Nanobody design against UPF0102 protein B0F88_10422

This site on the Pseudomonadota protein B0F88_10422 posed a mixed chemical problem: a binder had to cover hydrophobic side chains on a helix and a neighboring strand while accommodating a histidine and several charged residues. Every structure and binding outcome here was computed, and none was measured.

Target sequence: MLLTKLKTKAAHLIRGESAEEQAHNFLINQGLKPVNRNFRCKQGELDLIMTDKQTLVIIEVRFRKTDKYGSAAESITPAKQSRIIAATHVYLSTQKTDRPIRFDVVAISGNGGINWIQNAFPA

Starting nanobody: EVQLVESGGGLVQPGRSLTLSCAASGFTGSIFFAGWYRQAPGKQRELVAAISSLGTFYADSVKGRFTISRDNAKNSIYLQMNSLRPEDTALYYCAALDGATRTFYWGQGTQVTVSS

This is the structural model for those sequences.
Amino acid sequence: MLLTKLKTKAAHLIRGESAEEQAHNFLINQGLKPVNRNFRCKQGELDLIMTDKQTLVIIEVRFRKTDKYGSAAESITPAKQSRIIAATHVYLSTQKTDRPIRFDVVAISGNGGINWIQNAFPA
Amino acid sequence: EVQLVESGGGLVQPGRSLTLSCAASGFTGSIFFAGWYRQAPGKQRELVAAISSLGTFYADSVKGRFTISRDNAKNSIYLQMNSLRPEDTALYYCAALDGATRTFYWGQGTQVTVSS
């Protein structure tokens, strides 16, 4: 994890990518497959939708100006979590799937550091 | 066999109430990431209400009239529907994730008809 963070940090600084694009590329390099991006509905929005093998992974991308904040800075407010959950239900309403579902957070620091928190909230 | 079974639907007059129940059978874990959906004839299925450990969510059209709840001891999810309107007429589905297997299941649906 730490070594991967350092390598990814350097690459992102060179390319000048947005936080969402950095998260997307990072997760692809970790072996996740893309499904959808920026899904929006009345109830909320989903930044990245990907699969990790059989698991459908809903990813919230966060940007911070510094990386001095710990896990509390990576937390999503209960209100935001509720909107993500509602938007996921809307996304699934047109699909019938029996795959596992997971909610992750990817926090991107202004200095290019990436913190990937799997199962960031229980749902 | 794993399944979600809805009950409590029926024919009611406008302004009346119904309680829908959804029993999870064969789940290995607790119910979570649960919701009620509905589909009227010729319409897309839509989310009505959702419940998780983080709280509840309601569609704008039912807010203040419908209440979702969960009873983990009975492995059941409920939808209390008050002040029913003809527009609430639909087939109502329960859906939930088994917390142990993380598999998402749909129920068969229960019909609610609101008519004079």

Numbering runs sequentially along each chain, without an antibody scheme. Every swap was in the binder, and each step was compared with the template, the best design up to that point.

Step 1 swapped phenylalanine 33 to leucine, serine 53 to glycine and arginine 102 to glycine. Phe33 had rested against target Ile85, Thr88, His89, Leu92 and Phe103, while the others made only glancing contact. The variant was predicted to fall behind the template. It had no reliable pose, and no single swap could be blamed.

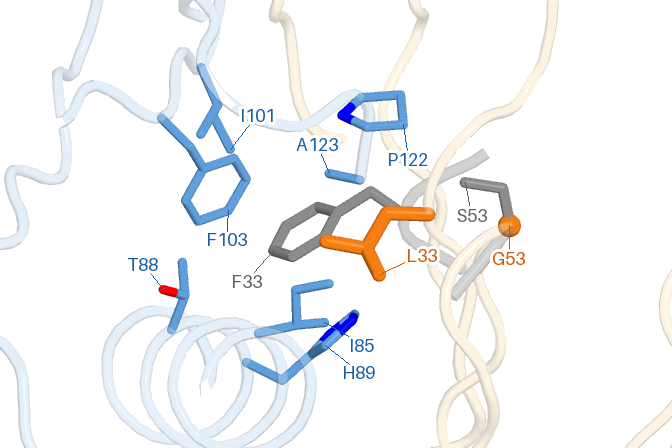
Phenylalanine 33 to leucine and serine 53 to glycine are overlaid on the earlier pose near target His89 and Pro122, with old side chains gray, new ones orange and target residues blue. Dashes in these pictures mark polar contacts in a single prediction; some don't hold up in repeat predictions, and the text doesn't count them.

Step 2 swapped alanine 34, which grazed target His89, to tyrosine. With tyrosine installed, the nanobody was modelled as an inferior binder. Its placement was uncertain, perhaps because the rigid ring did not fit.

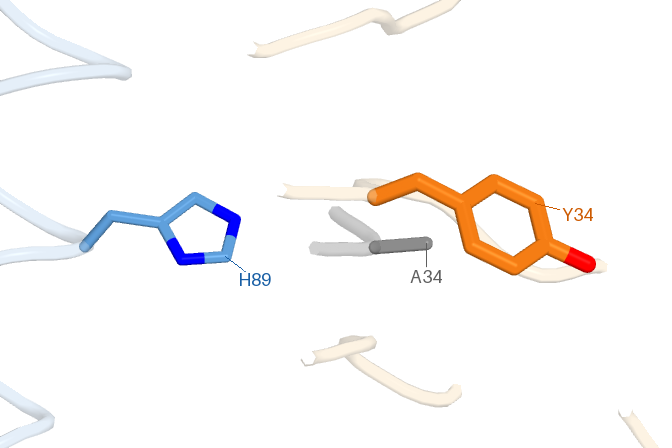
Alanine 34 to tyrosine is shown beside target His89.

Step 3 swapped glycine 35, also at the fringe of target His89, to leucine. The prediction was a regression from the template. No dependable pose emerged, suggesting little room for a side chain.

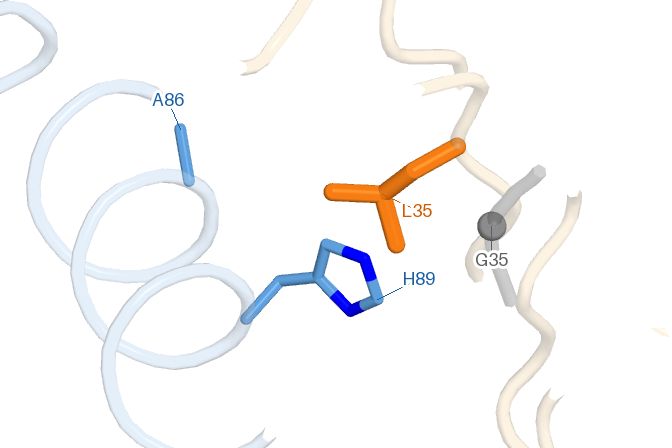
Glycine 35 to leucine is shown with target Ala86 and His89.

Step 4 swapped serine 53, which brushed target Pro122 and Ala123, to leucine. Given this swap, binding was expected to diminish. The complex was too uncertain to reveal why.

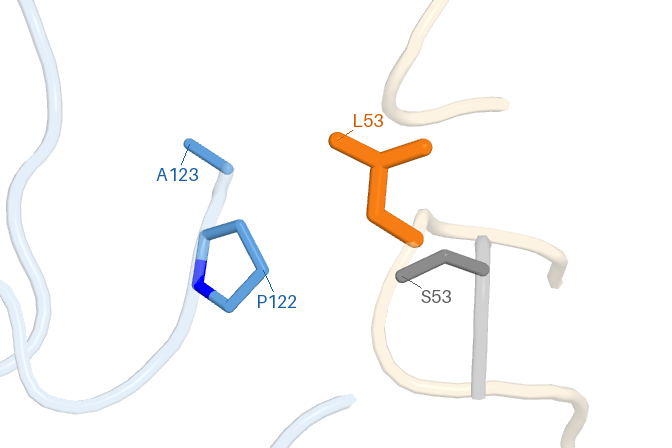
Serine 53 to leucine is shown with target Pro122 and Ala123.

Step 5 swapped phenylalanine 104, which lay against target Leu92 and Ile101, to threonine. The variant came out behind the template in the prediction. It lacked a reliable pose, and small, polar threonine probably could not cover that hydrophobic pair.

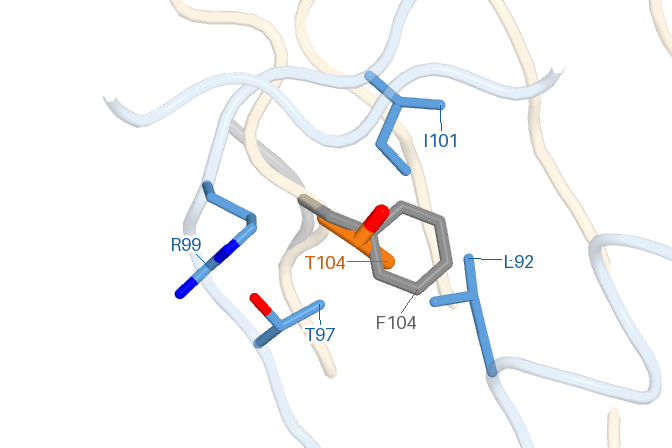
Phenylalanine 104 to threonine is overlaid on the earlier pose near target Leu92 and Ile101.

Step 6 swapped phenylalanine 33 to methionine, glycine 55 to serine and threonine 103 to isoleucine. Phe33 had covered the patch around target Ile85, Gly55 had no stable contact, and Thr103 had skimmed target Arg99. With these installed, the nanobody was modelled as superior and became the template. Met33 met target Ile85, His89 and Phe103, Ser55 hydrogen-bonded to target Ser82, and Ile103 leaned on target Pro100. Binder Phe32 and Phe104 also reached target Pro122 and His89, respectively. Flexibility, the hydrogen bond or added hydrophobic contact could each have helped.

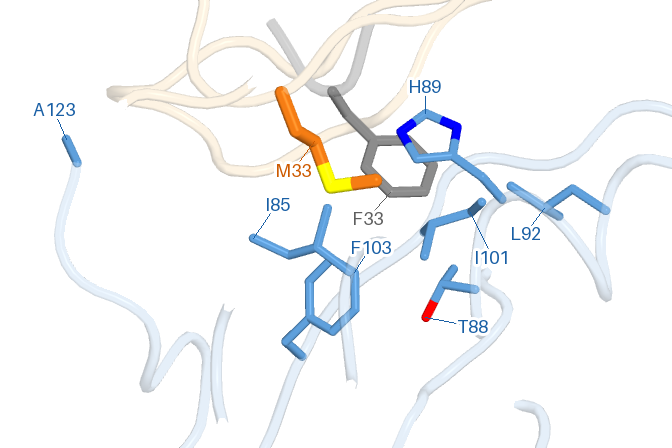
Phenylalanine 33 to methionine is shown with target Ile85, His89 and Phe103.

Step 7 swapped methionine 33 to phenylalanine, serine 55 to glycine and phenylalanine 57 to tryptophan. The first two had held the contacts just described, and Phe57 had touched target Gln43. The computed result was a regression. Trp57 added target Ala86, but Phe33 missed His89 and the bond to Ser82 vanished. Those losses may have outweighed the gain.

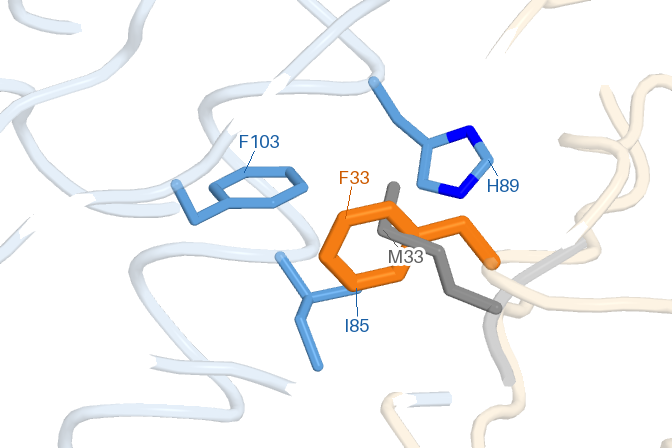
Methionine 33 to phenylalanine is shown with target Ile85, His89 and Phe103.

Step 8 swapped phenylalanine 104, then against target His89, Leu92 and Ile101, to arginine. Given arginine, weaker binding was expected. Arg104 kept only Leu92, while binder Tyr37 and Ile103 lost packing against target His89 and Pro100. A charged group probably suited this hydrophobic patch poorly.

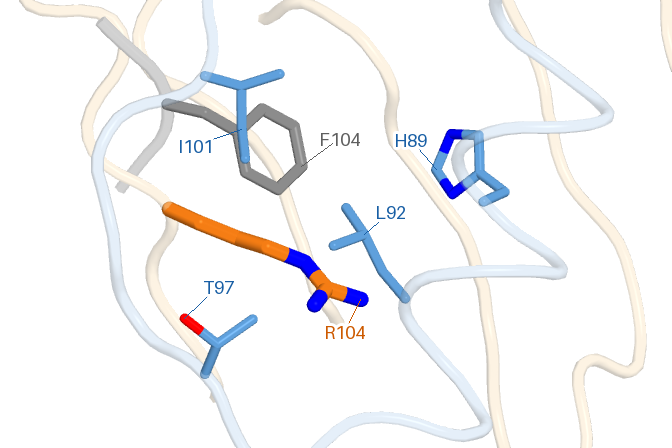
Phenylalanine 104 to arginine is shown with target His89, Leu92 and Ile101.

Step 9 swapped leucine 54, which sat against target Pro78 and Gln81, to aspartate. The variant was predicted to trail the template. Asp54 found no lasting partner, and binder Ser55 and Ile103 lost their hold on target Ser82 and Pro100. The short carboxylate likely preferred water.

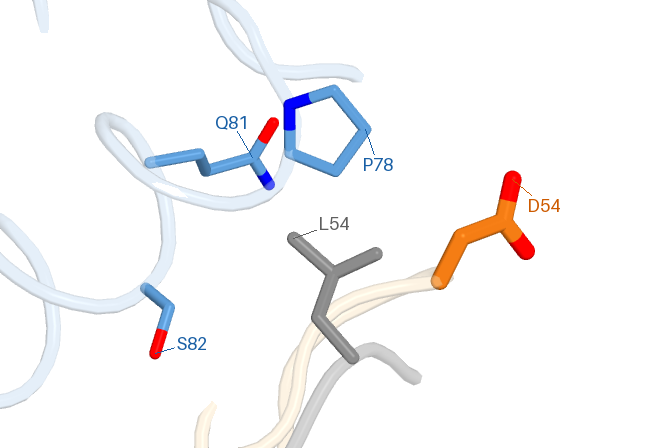
Leucine 54 to aspartate is shown with target Pro78, Gln81 and Ser82.

Step 10 swapped methionine 33 to phenylalanine, alanine 34 to glutamine and leucine 54 to glycine. On the target, Met33 had contacted Ile85, His89 and Phe103, Ala34 had grazed His89, and Leu54 had covered Pro78 and Gln81. With all three installed, the binder was modelled as far inferior. No trustworthy pose remained to separate their effects.

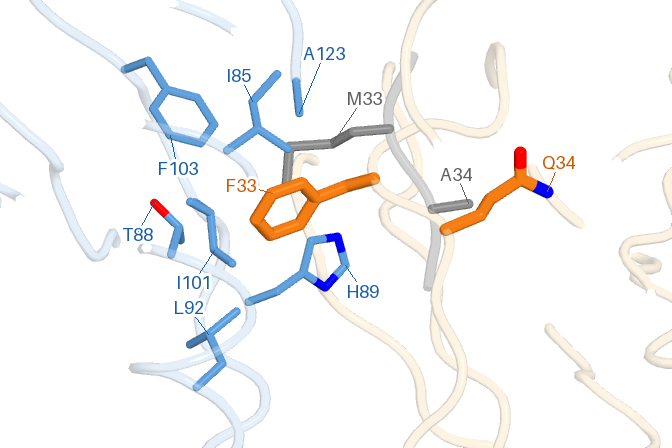
Methionine 33 to phenylalanine and alanine 34 to glutamine are shown with target Ile85, His89 and Phe103.

Step 11 swapped only alanine 34, at the edge of target His89, to glutamine. The prediction was a large improvement, and this became the template. Gln34 still only grazed His89, so its own contacts did not explain the gain. Elsewhere, binder Met33 reached target Ala123, Asp60 settled against target Lys42, and Arg102 gained a hydrogen bond to the target Ile101 backbone, although Phe104 left His89. The benefit was probably indirect, and the accompanying swaps in step 10 had apparently overridden it.

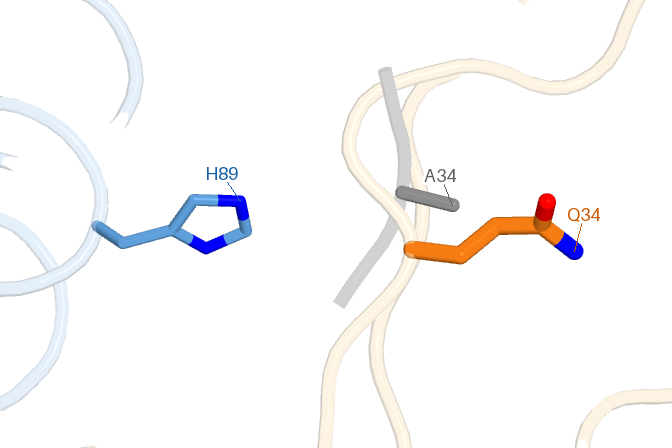
Alanine 34 to glutamine is shown beside target His89.

Step 12 swapped alanine 50, which abutted target His89, to leucine. Given leucine, binding was expected to drop sharply. Leu50 added target Ala86, and His89 gained contacts, but binder Met33 lost target Ile85 and Arg45 lost a hydrogen bond to the target Ser93 backbone. The extra bulk may have shifted the binder along the helix.

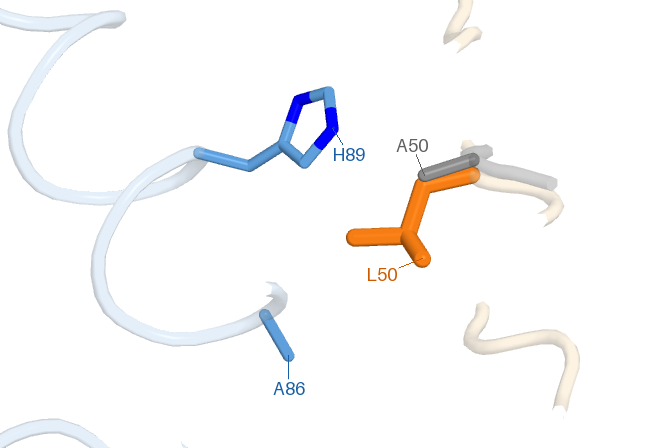
Alanine 50 to leucine is shown with target Ala86 and His89.

Step 13 swapped arginine 102 to tyrosine. The arginine had lain on target Pro100 and hydrogen-bonded to the backbones of Ile101 and Pro122. The variant was predicted to finish far behind the template. Tyr102 kept the backbone pairing with Ile101 and touched target Asn119, but the side-chain hydrogen bonds disappeared, and binder Arg45 and Asp60 also lost contacts. Tyrosine probably could not bridge backbone carbonyls as arginine had.

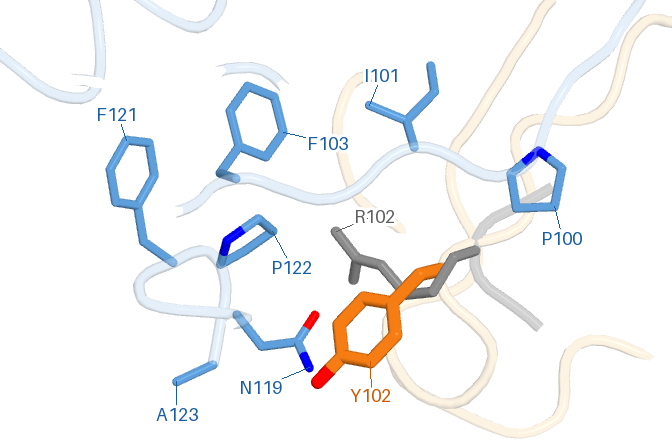
Arginine 102 to tyrosine is shown with target Ile101, Asn119 and Pro122.

Step 14 swapped phenylalanine 104, resting on target Leu92 and Ile101, to leucine. With leucine installed, the modelled binder was inferior. Both contacts survived and binder Leu97 also reached Ile101, leaving the decline unexplained. A broad ring may simply have fitted better.

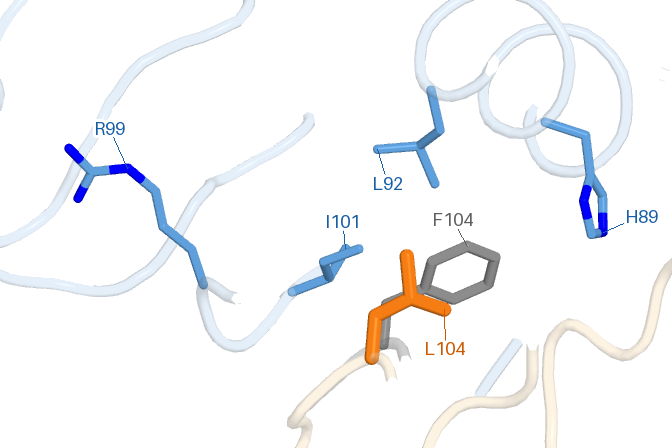
Phenylalanine 104 to leucine is shown with target Leu92 and Ile101.

Step 15 swapped threonine 101, in slight contact with target Pro100, to phenylalanine. The computed result was a large regression. The binder could not be placed reliably, possibly because the ring disturbed the loop carrying its Arg102.

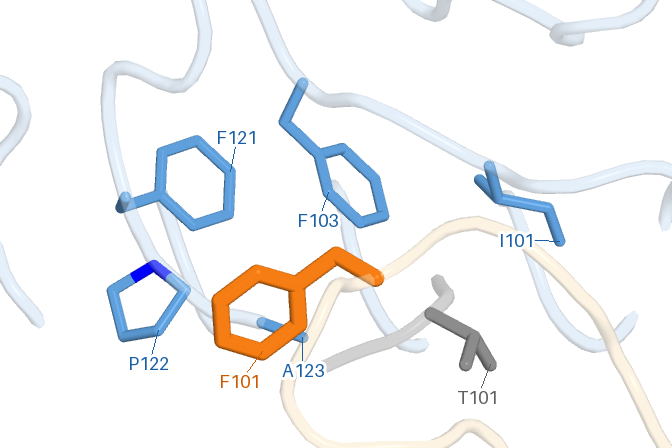
Threonine 101 to phenylalanine is overlaid on the earlier pose near target Ile101, Phe121 and Pro122.

Step 16 swapped glycine 35 to arginine, alanine 50 to glycine and leucine 54 to phenylalanine. Gly35 had skirted target His89, Ala50 had pressed against it, and Leu54 had touched target Pro78. Given these swaps, much weaker binding was expected. No credible pose emerged. Crowding at position 35 would agree with step 3, but was not isolated here.

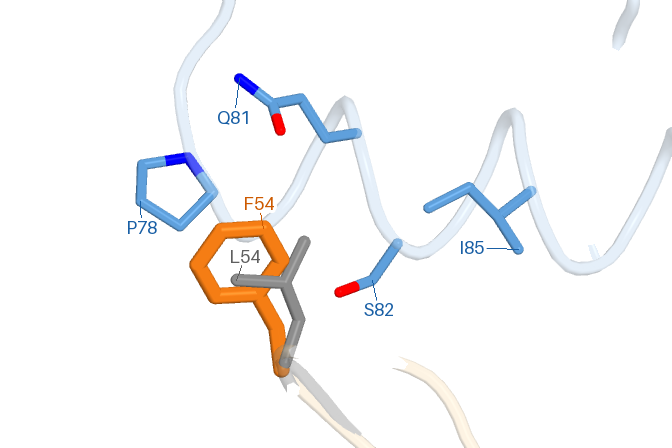
Leucine 54 to phenylalanine is overlaid on the earlier pose near target Pro78 and Gln81.

Step 17 swapped glutamine 34 to lysine, alanine 50 to threonine and phenylalanine 104 to tyrosine. Gln34 had brushed target His89, Ala50 had sat against it, and Phe104 had covered target Leu92 and Ile101. The prediction placed the variant behind the template. All three kept the same partners, so the contacts offered no explanation.

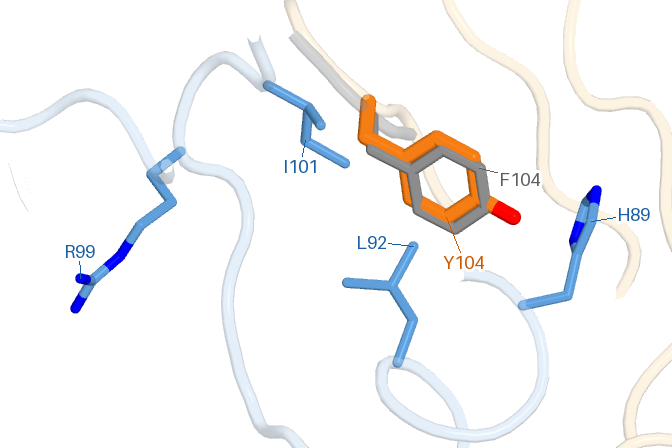
Phenylalanine 104 to tyrosine is shown with target Leu92 and Ile101.

Step 18 swapped phenylalanine 57, which leaned on target Gln43, to valine. With valine installed, the binder was predicted to be superior and became the template. Val57 met target Ala86 instead. Binder Ile103 gained target Arg99, while Phe104 regained His89 and paired its backbone with that of Arg99. The compact side chain may have let the binder settle more snugly.

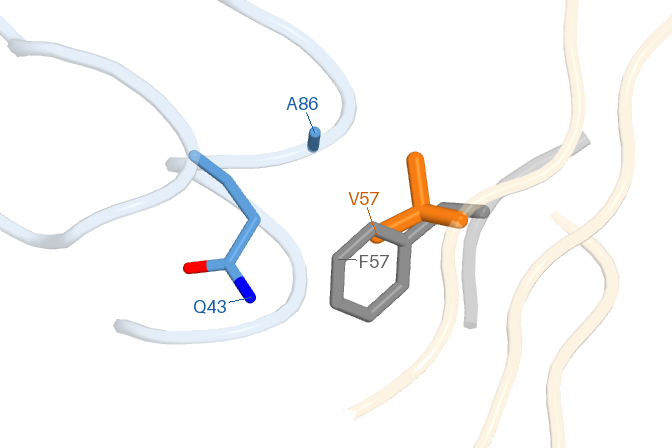
Phenylalanine 57 to valine is shown with target Gln43 and Ala86.

Step 19 swapped tyrosine 105, which lay against target Asp98, to histidine. The prediction was essentially no change, so the template stayed. His105 had no stable partner, and contacts with target Arg99 and between binder Trp106 and target Leu92 were lost. New packing against target Pro78 and Pro100 may have compensated.

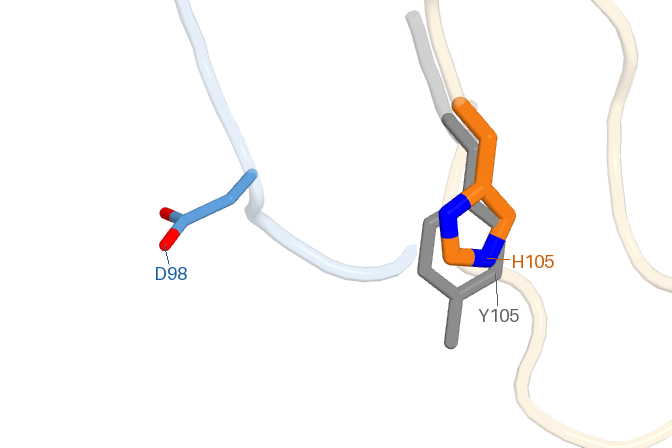
Tyrosine 105 to histidine is shown beside target Asp98.

The best design came from step 18 and carried Met33, Gln34, Ser55, Val57 and Ile103. It was predicted to bind far better than the start, with a confidently modelled interface.

Final nanobody: EVQLVESGGGLVQPGRSLTLSCAASGFTGSIFMQGWYRQAPGKQRELVAAISSLSTVYADSVKGRFTISRDNAKNSIYLQMNSLRPEDTALYYCAALDGATRIFYWGQGTQVTVSS

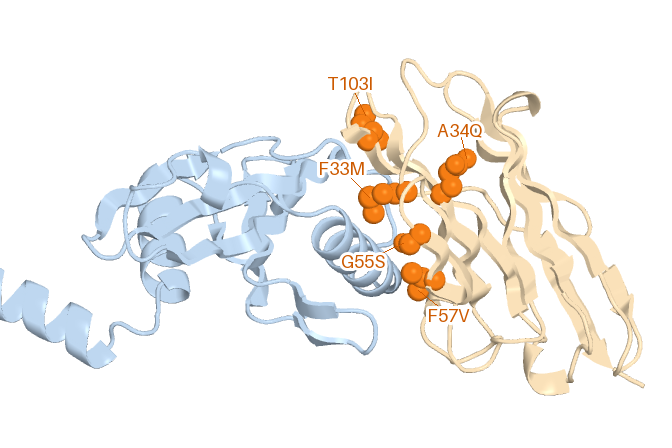
The final complex is shown with the target pale blue, the binder pale orange and the changed side chains as orange spheres.

Overall, the predictions favored surrounding target His89 with binder Met33, Tyr37, Leu47, Ala50 and Phe104, a largely hydrophobic group in which Tyr37 supplied hydrogen bonds. Polar anchors flanked it: binder Arg45 and Arg102 bonded to target backbone, and Asp60 formed a salt bridge with target Lys42. The preferred binder side chains were glutamine at 34, small residues at 35 and 50, leucine at 54, compact valine at 57, arginine at 102 and phenylalanine at 104. Met33, Ser55 and Ile103 were supported only as a group. The predictions disfavored bulk at 35, 50, 53 and 101, tyrosine at 34 or 102, aspartate at 54, and smaller or charged replacements for the ring at 104.